Side-chain replacements in a nanobody against very short patch repair endonuclease

Our target was the very short patch repair endonuclease from Lactobacillaceae: MAYEFKTDPRTSKRMSKVHSTEGKDEVIIRKILWKNGIHYRKNYKDLPGKPDIALTKYKVAVFIDGEFWHGYDWENYKKHIESNRDYWIPKIERNMKRDQEVNAKLKEMGWTVLRFWSKQVLKNPEYYAELIMVYTRSDE

The starting nanobody, numbered sequentially along its chain, was: QLQLVESGGGLVQAGGSLRLSCTASGSADVMGWFRQGPGKEREFVAVIKVSDGAAYYVDSVKGRFTISRDNAKNTLYLQMNSLKSEDTAVYYCAAYSGTSNGYTYWGKGTRVTVSS

Here is the predicted structure of the unmutated complex.
Amino acid sequence: MAYEFKTDPRTSKRMSKVHSTEGKDEVIIRKILWKNGIHYRKNYKDLPGKPDIALTKYKVAVFIDGEFWHGYDWENYKKHIESNRDYWIPKIERNMKRDQEVNAKLKEMGWTVLRFWSKQVLKNPEYYAELIMVYTRSDE
Amino acid sequence: QLQLVESGGGLVQAGGSLRLSCTASGSADVMGWFRQGPGKEREFVAVIKVSDGAAYYVDSVKGRFTISRDNAKNTLYLQMNSLKSEDTAVYYCAAYSGTSNGYTYWGKGTRVTVSS
């Protein structure tokens, strides 16, 4: 039986906006890393979860998560989903569980996992870039 | 959930010194200090990697501020020397923990006022 998806115009517009914002967040961080001479791979498919940025020399995997897809403030936001709840709630909760499983697998492989919220990155990209670069530097 | 409690803020004359403390209720991978001056955005001050003590500073505080950590007390410090009026701000402790879903935790802040 085919699932009938009911689209709320506000939800469709919001999702388009979130996608566009996520692209900007990665670009800003990558530019800062580039200026600092840091080698990275983008959308690195050879690792669990396909990190948005991977510093293979340092075994650092970076995910920049869209708030909607990854359940930012989930207990509060979950209460305010008004349409297609039977579709969205299980889907977002599955993504959140998958995020935890990906983090655990990468840690077992010896990787450092950094996971940031997209809007927080956009608000203060220098902080998040410095947080990444902490793992590329030594005290000496 | 990681709890961060800052202390040590106050009023100090320009050229003076102040030491901020931040006690964490659990482990973190990276800790740091941020500040927000009157009418300004919150800005990065310093971060330290807990595992090896590597530290990084914003240029305006290099040579004047030192970030450090007491692992036994689970406490982060910021030693602020040669203070200037532009250092006036609310100072926030921040911690990043990969084990706790990888998000940043923030303290409530401690106020520093540098008078001329």

Every structure and binding outcome here was predicted by computer, and none was measured.

Mutant 1. We began with K49I and Y103L. The binder's Lys49 had rested against the target's Val134 and Tyr135, and its Tyr103 against the target's Arg115 and Trp117. With these replacements, predicted affinity fell, so the starting design remained our baseline. No reliable bound structure emerged, and the loss could not be assigned to either change.

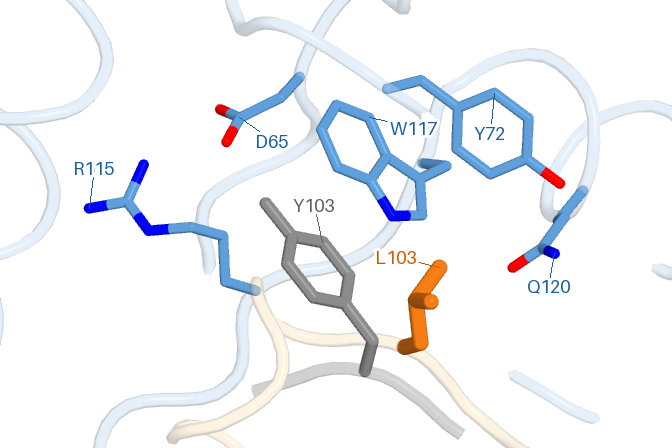
Y103L near target Arg115 and Trp117, with the old side chain in gray, the new one in orange and target residues in blue. Dashes in these pictures mark polar contacts in a single prediction; the text goes by what most predictions agree on, which may be fewer bonds.

Mutant 2. Next came Y56K and G98Q. The binder's Tyr56 had leaned on target Arg137, while its Gly98 backbone hydrogen-bonded to target Lys107. According to the prediction, this mutant bound better, and it became the baseline. Lys56 lay along the target helix at Glu130, Met133, Val134 and the like-charged Arg137, forming a salt bridge with Glu130. Gln98 hydrogen-bonded to the backbone of target Val113. Either replacement could have supplied the gain.

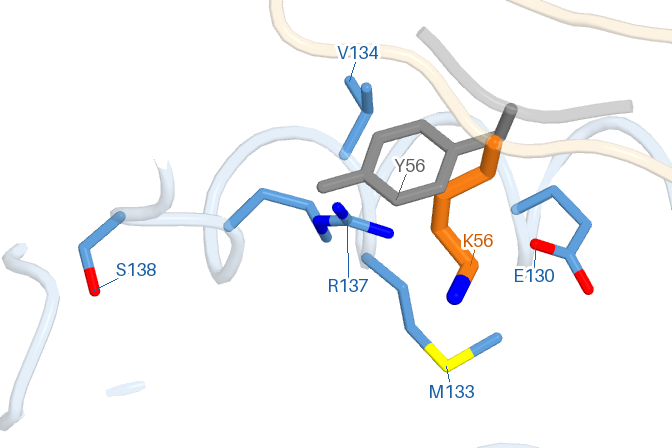
Y56K beside target Glu130, Met133, Val134 and Arg137.

Mutant 3. K56N replaced that new lysine, which had sat between the target's Glu130 and Arg137. The mutant gained predicted affinity and was carried forward. Asn56 hydrogen-bonded to both residues. A neutral amide can donate and accept hydrogen bonds, so it probably suited these oppositely charged neighbors without repelling either.

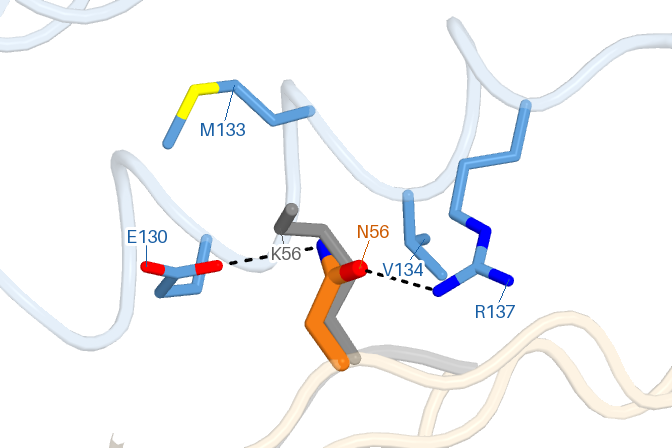
K56N beside target Glu130 and Arg137.

Mutant 4. N56E put a longer, acidic side chain where asparagine had bonded to target Glu130 and Arg137. With this change, computed affinity dropped, and Asn56 stayed. Glu56 formed a salt bridge with Arg137 but brought its negative charge close to Glu130, and the binder's Tyr96 lost contact with target Leu114. The extra length, combined with that charge, may have fitted poorly.

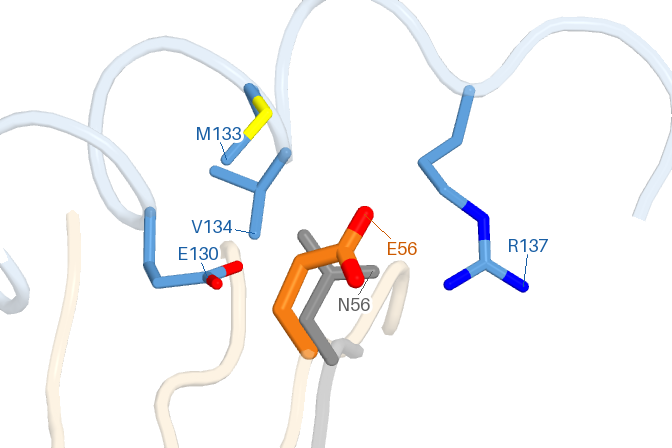
N56E with target Glu130, Val134 and Arg137.

Mutant 5. K49V shortened the binder residue lying against target Val134 and Tyr135. The prediction had this mutant binding far worse than the baseline, and it was discarded. Val49 still touched both residues, so the contacts did not readily explain the loss. Lysine's reach, flexibility or charge may have mattered.

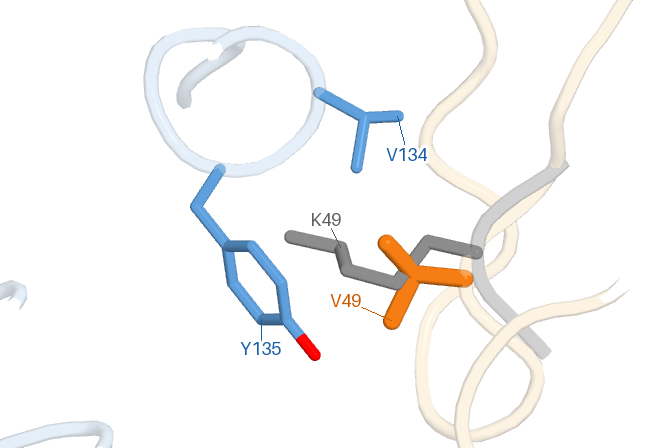
K49V against target Val134 and Tyr135.

Mutant 6. K49F came with N101H. The binder's Lys49 had contacted target Val134 and Tyr135, and its Asn101 backbone had hydrogen-bonded to target Trp117. The mutant lost a great deal of predicted affinity, and the baseline stood. With no trustworthy complex to inspect, the two effects could not be separated, although the result echoed the earlier hydrophobic replacements of Lys49.

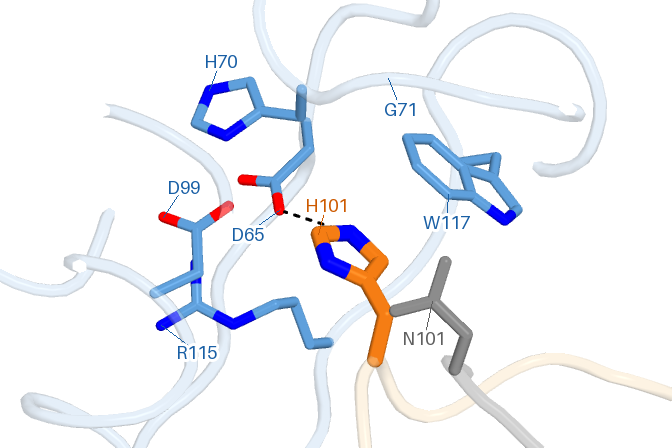
N101H near target Gly71, Arg115 and Trp117.

Mutant 7. D52R reversed a charge in the binder's second recognition loop, where Asp52 had sat near the similarly acidic target Glu140. Modified this way, the binder fell in predicted affinity, so Asp52 was kept. Arg52 did make a salt bridge with target Asp139. That looked favorable, which left the decline unexplained by the contacts.

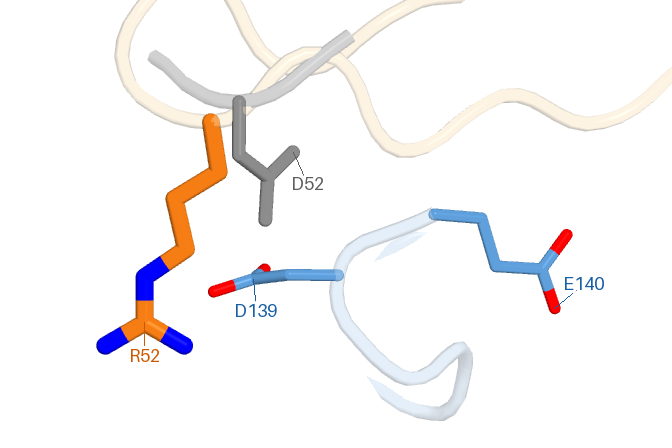
D52R beside target Asp139 and Glu140.

Mutant 8. A55Q enlarged a binder residue whose backbone had hydrogen-bonded to target Arg137. According to the prediction, it bound about as well as the baseline, which stayed in place. Gln55 kept the same bond. Because the main chain made that interaction, the side chain probably mattered little.

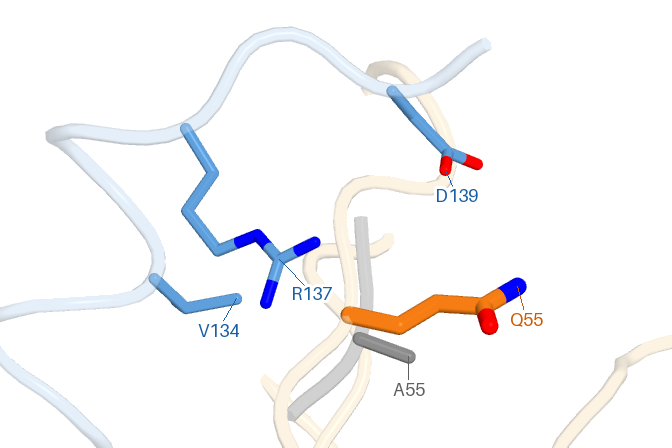
A55Q near target Val134, Arg137 and Asp139.

Mutant 9. V30F and Y96I changed two binder residues that both touched target Leu131. Val30 had also met target Tyr135, while Tyr96 had covered target Leu114 and Phe116 and hydrogen-bonded to the Arg115 backbone. The mutant lost predicted affinity heavily and was set aside. It gave no dependable structure. Crowding at position 30 and loss of the tyrosine's ring and hydroxyl were both plausible causes.

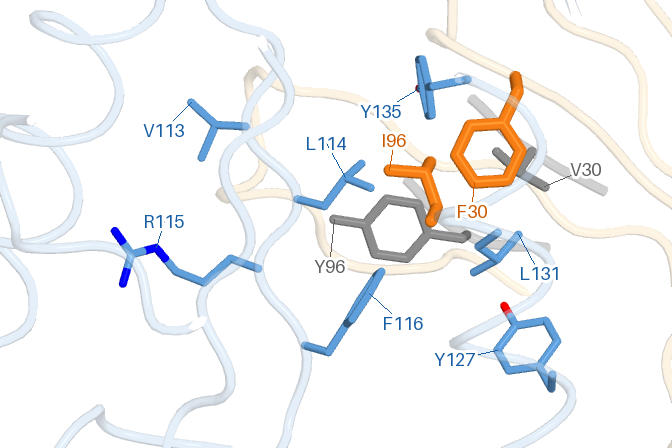
Y96I and V30F with target Arg115, Phe116, Leu131 and Tyr135.

Mutant 10. T104E replaced a binder threonine that had touched target Tyr127 and hydrogen-bonded to target Tyr128. With this replacement, predicted affinity held steady, and the baseline was unchanged. Glu104 gave up the Tyr127 contact but kept the hydrogen bond, suggesting that either polar side chain could serve.

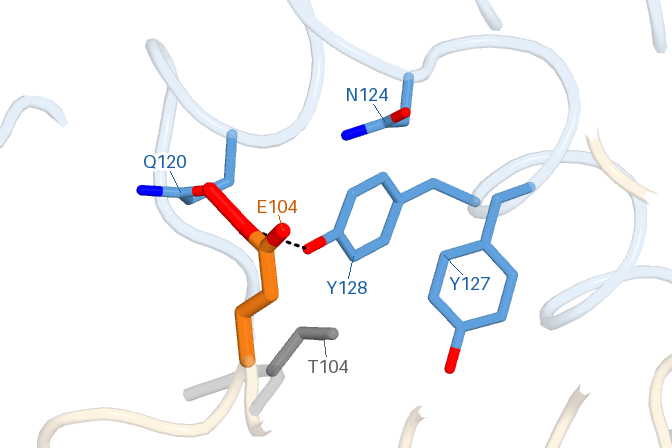
T104E beside target Tyr127 and Tyr128.

Mutant 11. N56D turned the amide bridging target Glu130 and Arg137 into an acid of similar size. This mutant was predicted to bind much like the baseline, and Asn56 was retained. Asp56 made a salt bridge with Arg137, which perhaps offset its repulsion from Glu130. Since glutamate had fared worse with the same charge, length seemed to count here.

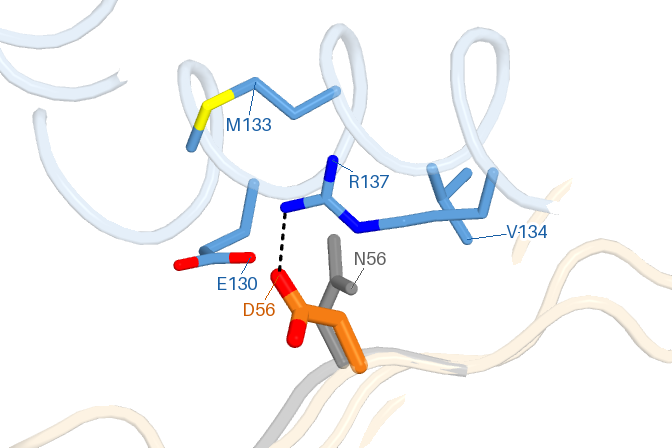
N56D with target Glu130 and Arg137.

Mutant 12. K49M and N56H altered two contacts along one target helix, the lysine's with Val134 and Tyr135 and the asparagine's with Glu130 and Arg137. The mutant suffered a large loss of computed affinity and was dropped. Met49 kept both neighbors, while His56 bonded to Arg137 but no longer to Glu130. That missing bond or the missing lysine charge could have contributed.

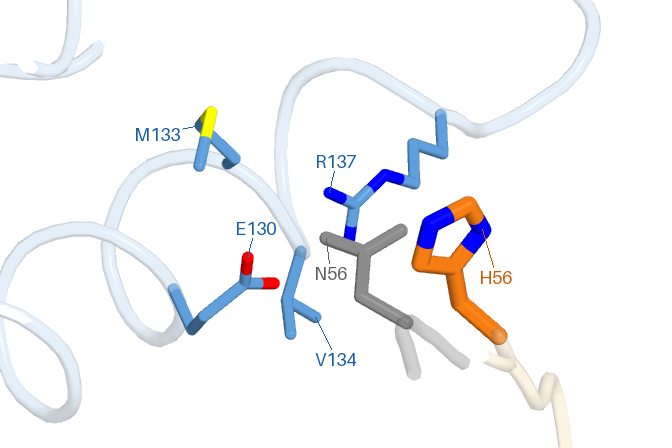
N56H near target Glu130, Val134 and Arg137.

Mutant 13. G102I added a side chain in the binder's third recognition loop, where glycine had only grazed target Arg115, Phe116, Trp117 and Gln120. With this replacement, predicted affinity rose, giving us a new baseline. Ile102 settled against target Asp73, and its backbone hydrogen-bonded to Trp117. Next door, the binder's Asn101 gained bonds to the backbones of target Gly71 and Asp73, and its Tyr103 traded target Tyr72 for Arg115. The benefit probably came from reseating this stretch of the loop.

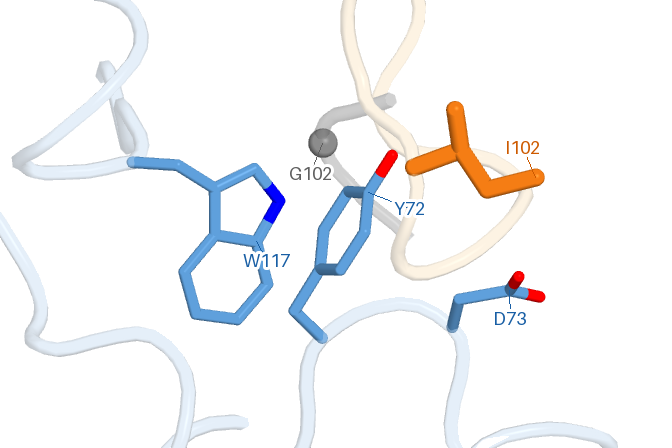
G102I with target Tyr72, Asp73 and Trp117, the earlier binder superimposed on the new pose.

Mutant 14. D52T replaced the binder aspartate, which now hydrogen-bonded to target Ser138. According to the prediction, binding was about the same, and the baseline stood. Thr52 made no lasting target contact, while the binder's Ala54 picked up target Arg137. The lost bond was apparently either minor or compensated.

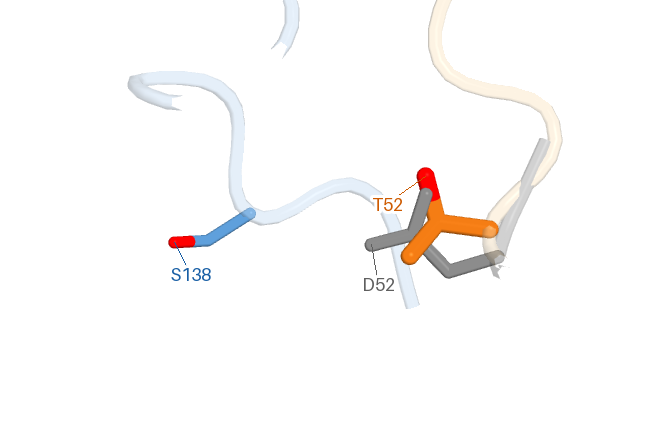
D52T beside target Ser138.

Mutant 15. D29I changed a residue in the binder's first recognition loop that had only brushed target Tyr135. The mutant kept its predicted affinity and was not adopted. Ile29 was just as peripheral, which probably explained why exchanging an acid for a hydrophobic group did so little.

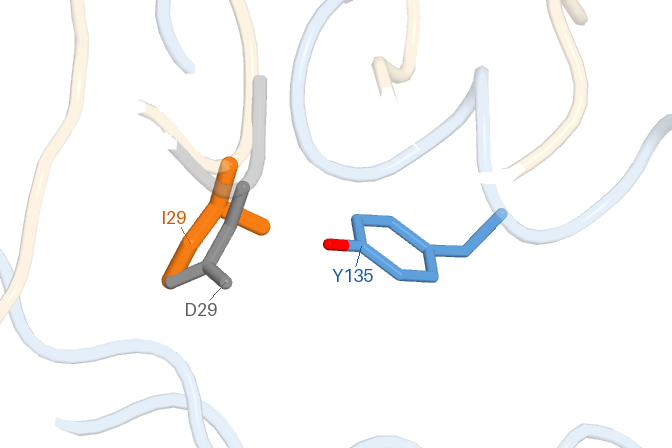
D29I near target Tyr135.

Mutant 16. Q98G and N101I replaced two binder amides. Gln98 had hydrogen-bonded to the target backbone at Val113, and Asn101 had bonded to target Gly71, Asp73 and Trp117. With this pair, computed affinity fell sharply, and both amides stayed. Gly98 had no stable contact, Ile101 kept only its backbone bond to Trp117, and the binder's Ile102 left Asp73. The loop had likely lost anchors at both places, though their shares were unclear.

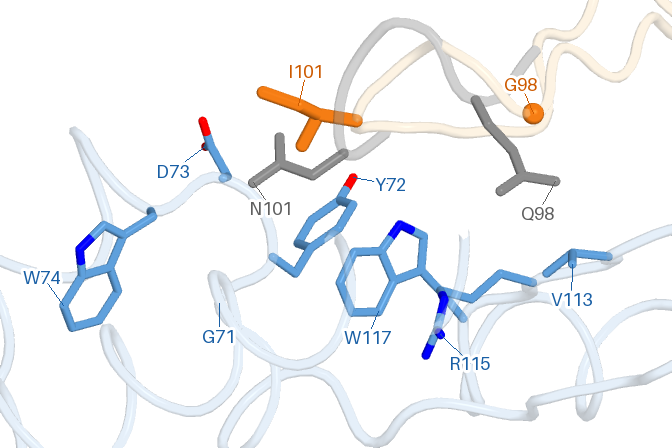
N101I and Q98G with target Gly71, Asp73, Val113 and Trp117.

Mutant 17. N101W changed only the asparagine that held target Gly71, Asp73 and Trp117. This mutant was predicted to bind worse than the baseline and was not kept. Trp101 lay against target Gln100 and Arg115 instead, with none of the former hydrogen bonds. The bulky ring's packing apparently could not make up for them.

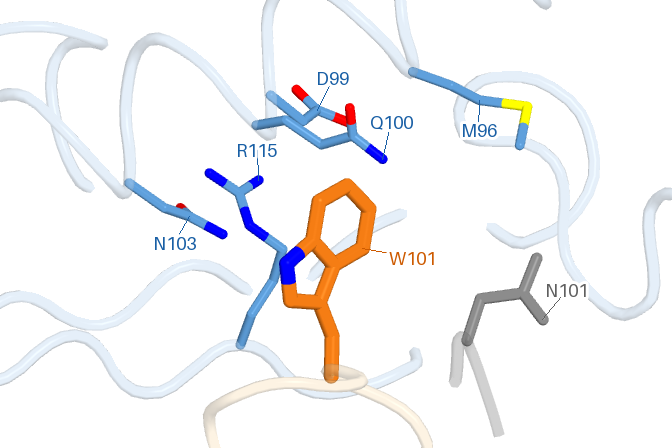
N101W with target Gln100 and Arg115, the earlier binder superimposed on the new pose.

Mutant 18. D52L came with Y103R. The binder's Asp52 had bonded to target Ser138, and its Tyr103 had rested on target Arg115, Phe116 and Trp117. The mutant roughly kept its predicted affinity, leaving the baseline in place. Leu52 touched target Asp139 and Glu140. Arg103 stayed against Trp117 and formed a salt bridge with target Asp65, but sat close to the positive Arg115. Meanwhile, the binder's Gln98 switched from target Val113 to Lys107. Gains and losses may have cancelled.

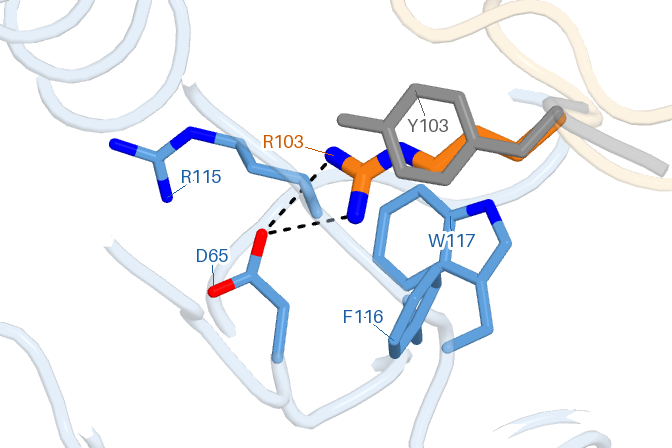
Y103R among target Asp65, Arg115, Phe116 and Trp117.

The best design was therefore mutant 13, carrying Y56N, G98Q and G102I. It had a confidently modelled interface and was predicted to bind far better than the start. Its sequence was: QLQLVESGGGLVQAGGSLRLSCTASGSADVMGWFRQGPGKEREFVAVIKVSDGAANYVDSVKGRFTISRDNAKNTLYLQMNSLKSEDTAVYYCAAYSQTSNIYTYWGKGTRVTVSS

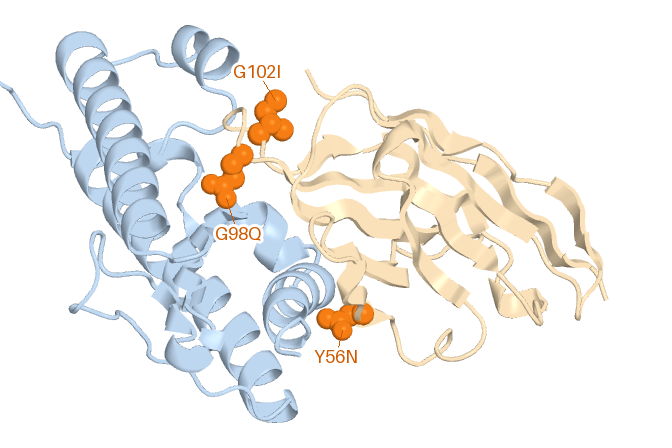
The whole final complex, with the target in pale blue, the binder in pale orange and the side chains changed from the start as orange spheres.

So what did this target want from a binder? Along its helix from Tyr127 to Arg137, the predictions favored a short polar residue at binder position 56, with asparagine bonding to both Glu130 and Arg137 and aspartate doing about as well. They also favored the binder's Lys49 against target Val134 and Tyr135. The binder's Val30, Phe34, Phe44 and Val47 supplied hydrophobic packing on this helix, and its Tyr96 spanned target Leu131 and Phe116, although none of these was tested alone.

In the third loop, the predictions favored Asn101 and Ile102, which together engaged target Gly71, Asp73 and Trp117. The binder's Gln98 reached the target backbone at Val113, though its contribution was never isolated, and its Tyr103 covered the target strand from Arg115 to Trp117. Binder positions 29, 55 and 104 tolerated what was tried, and position 52 accepted threonine.

The predictions argued against hydrophobic replacements of Lys49, glutamate at 56, arginine at 52, tryptophan at 101, and the pairs V30F with Y96I and Q98G with N101I. A new salt bridge did not by itself ensure better predicted binding, and the favored design relied on close packing and well-placed hydrogen bonds, several of them to the target's backbone.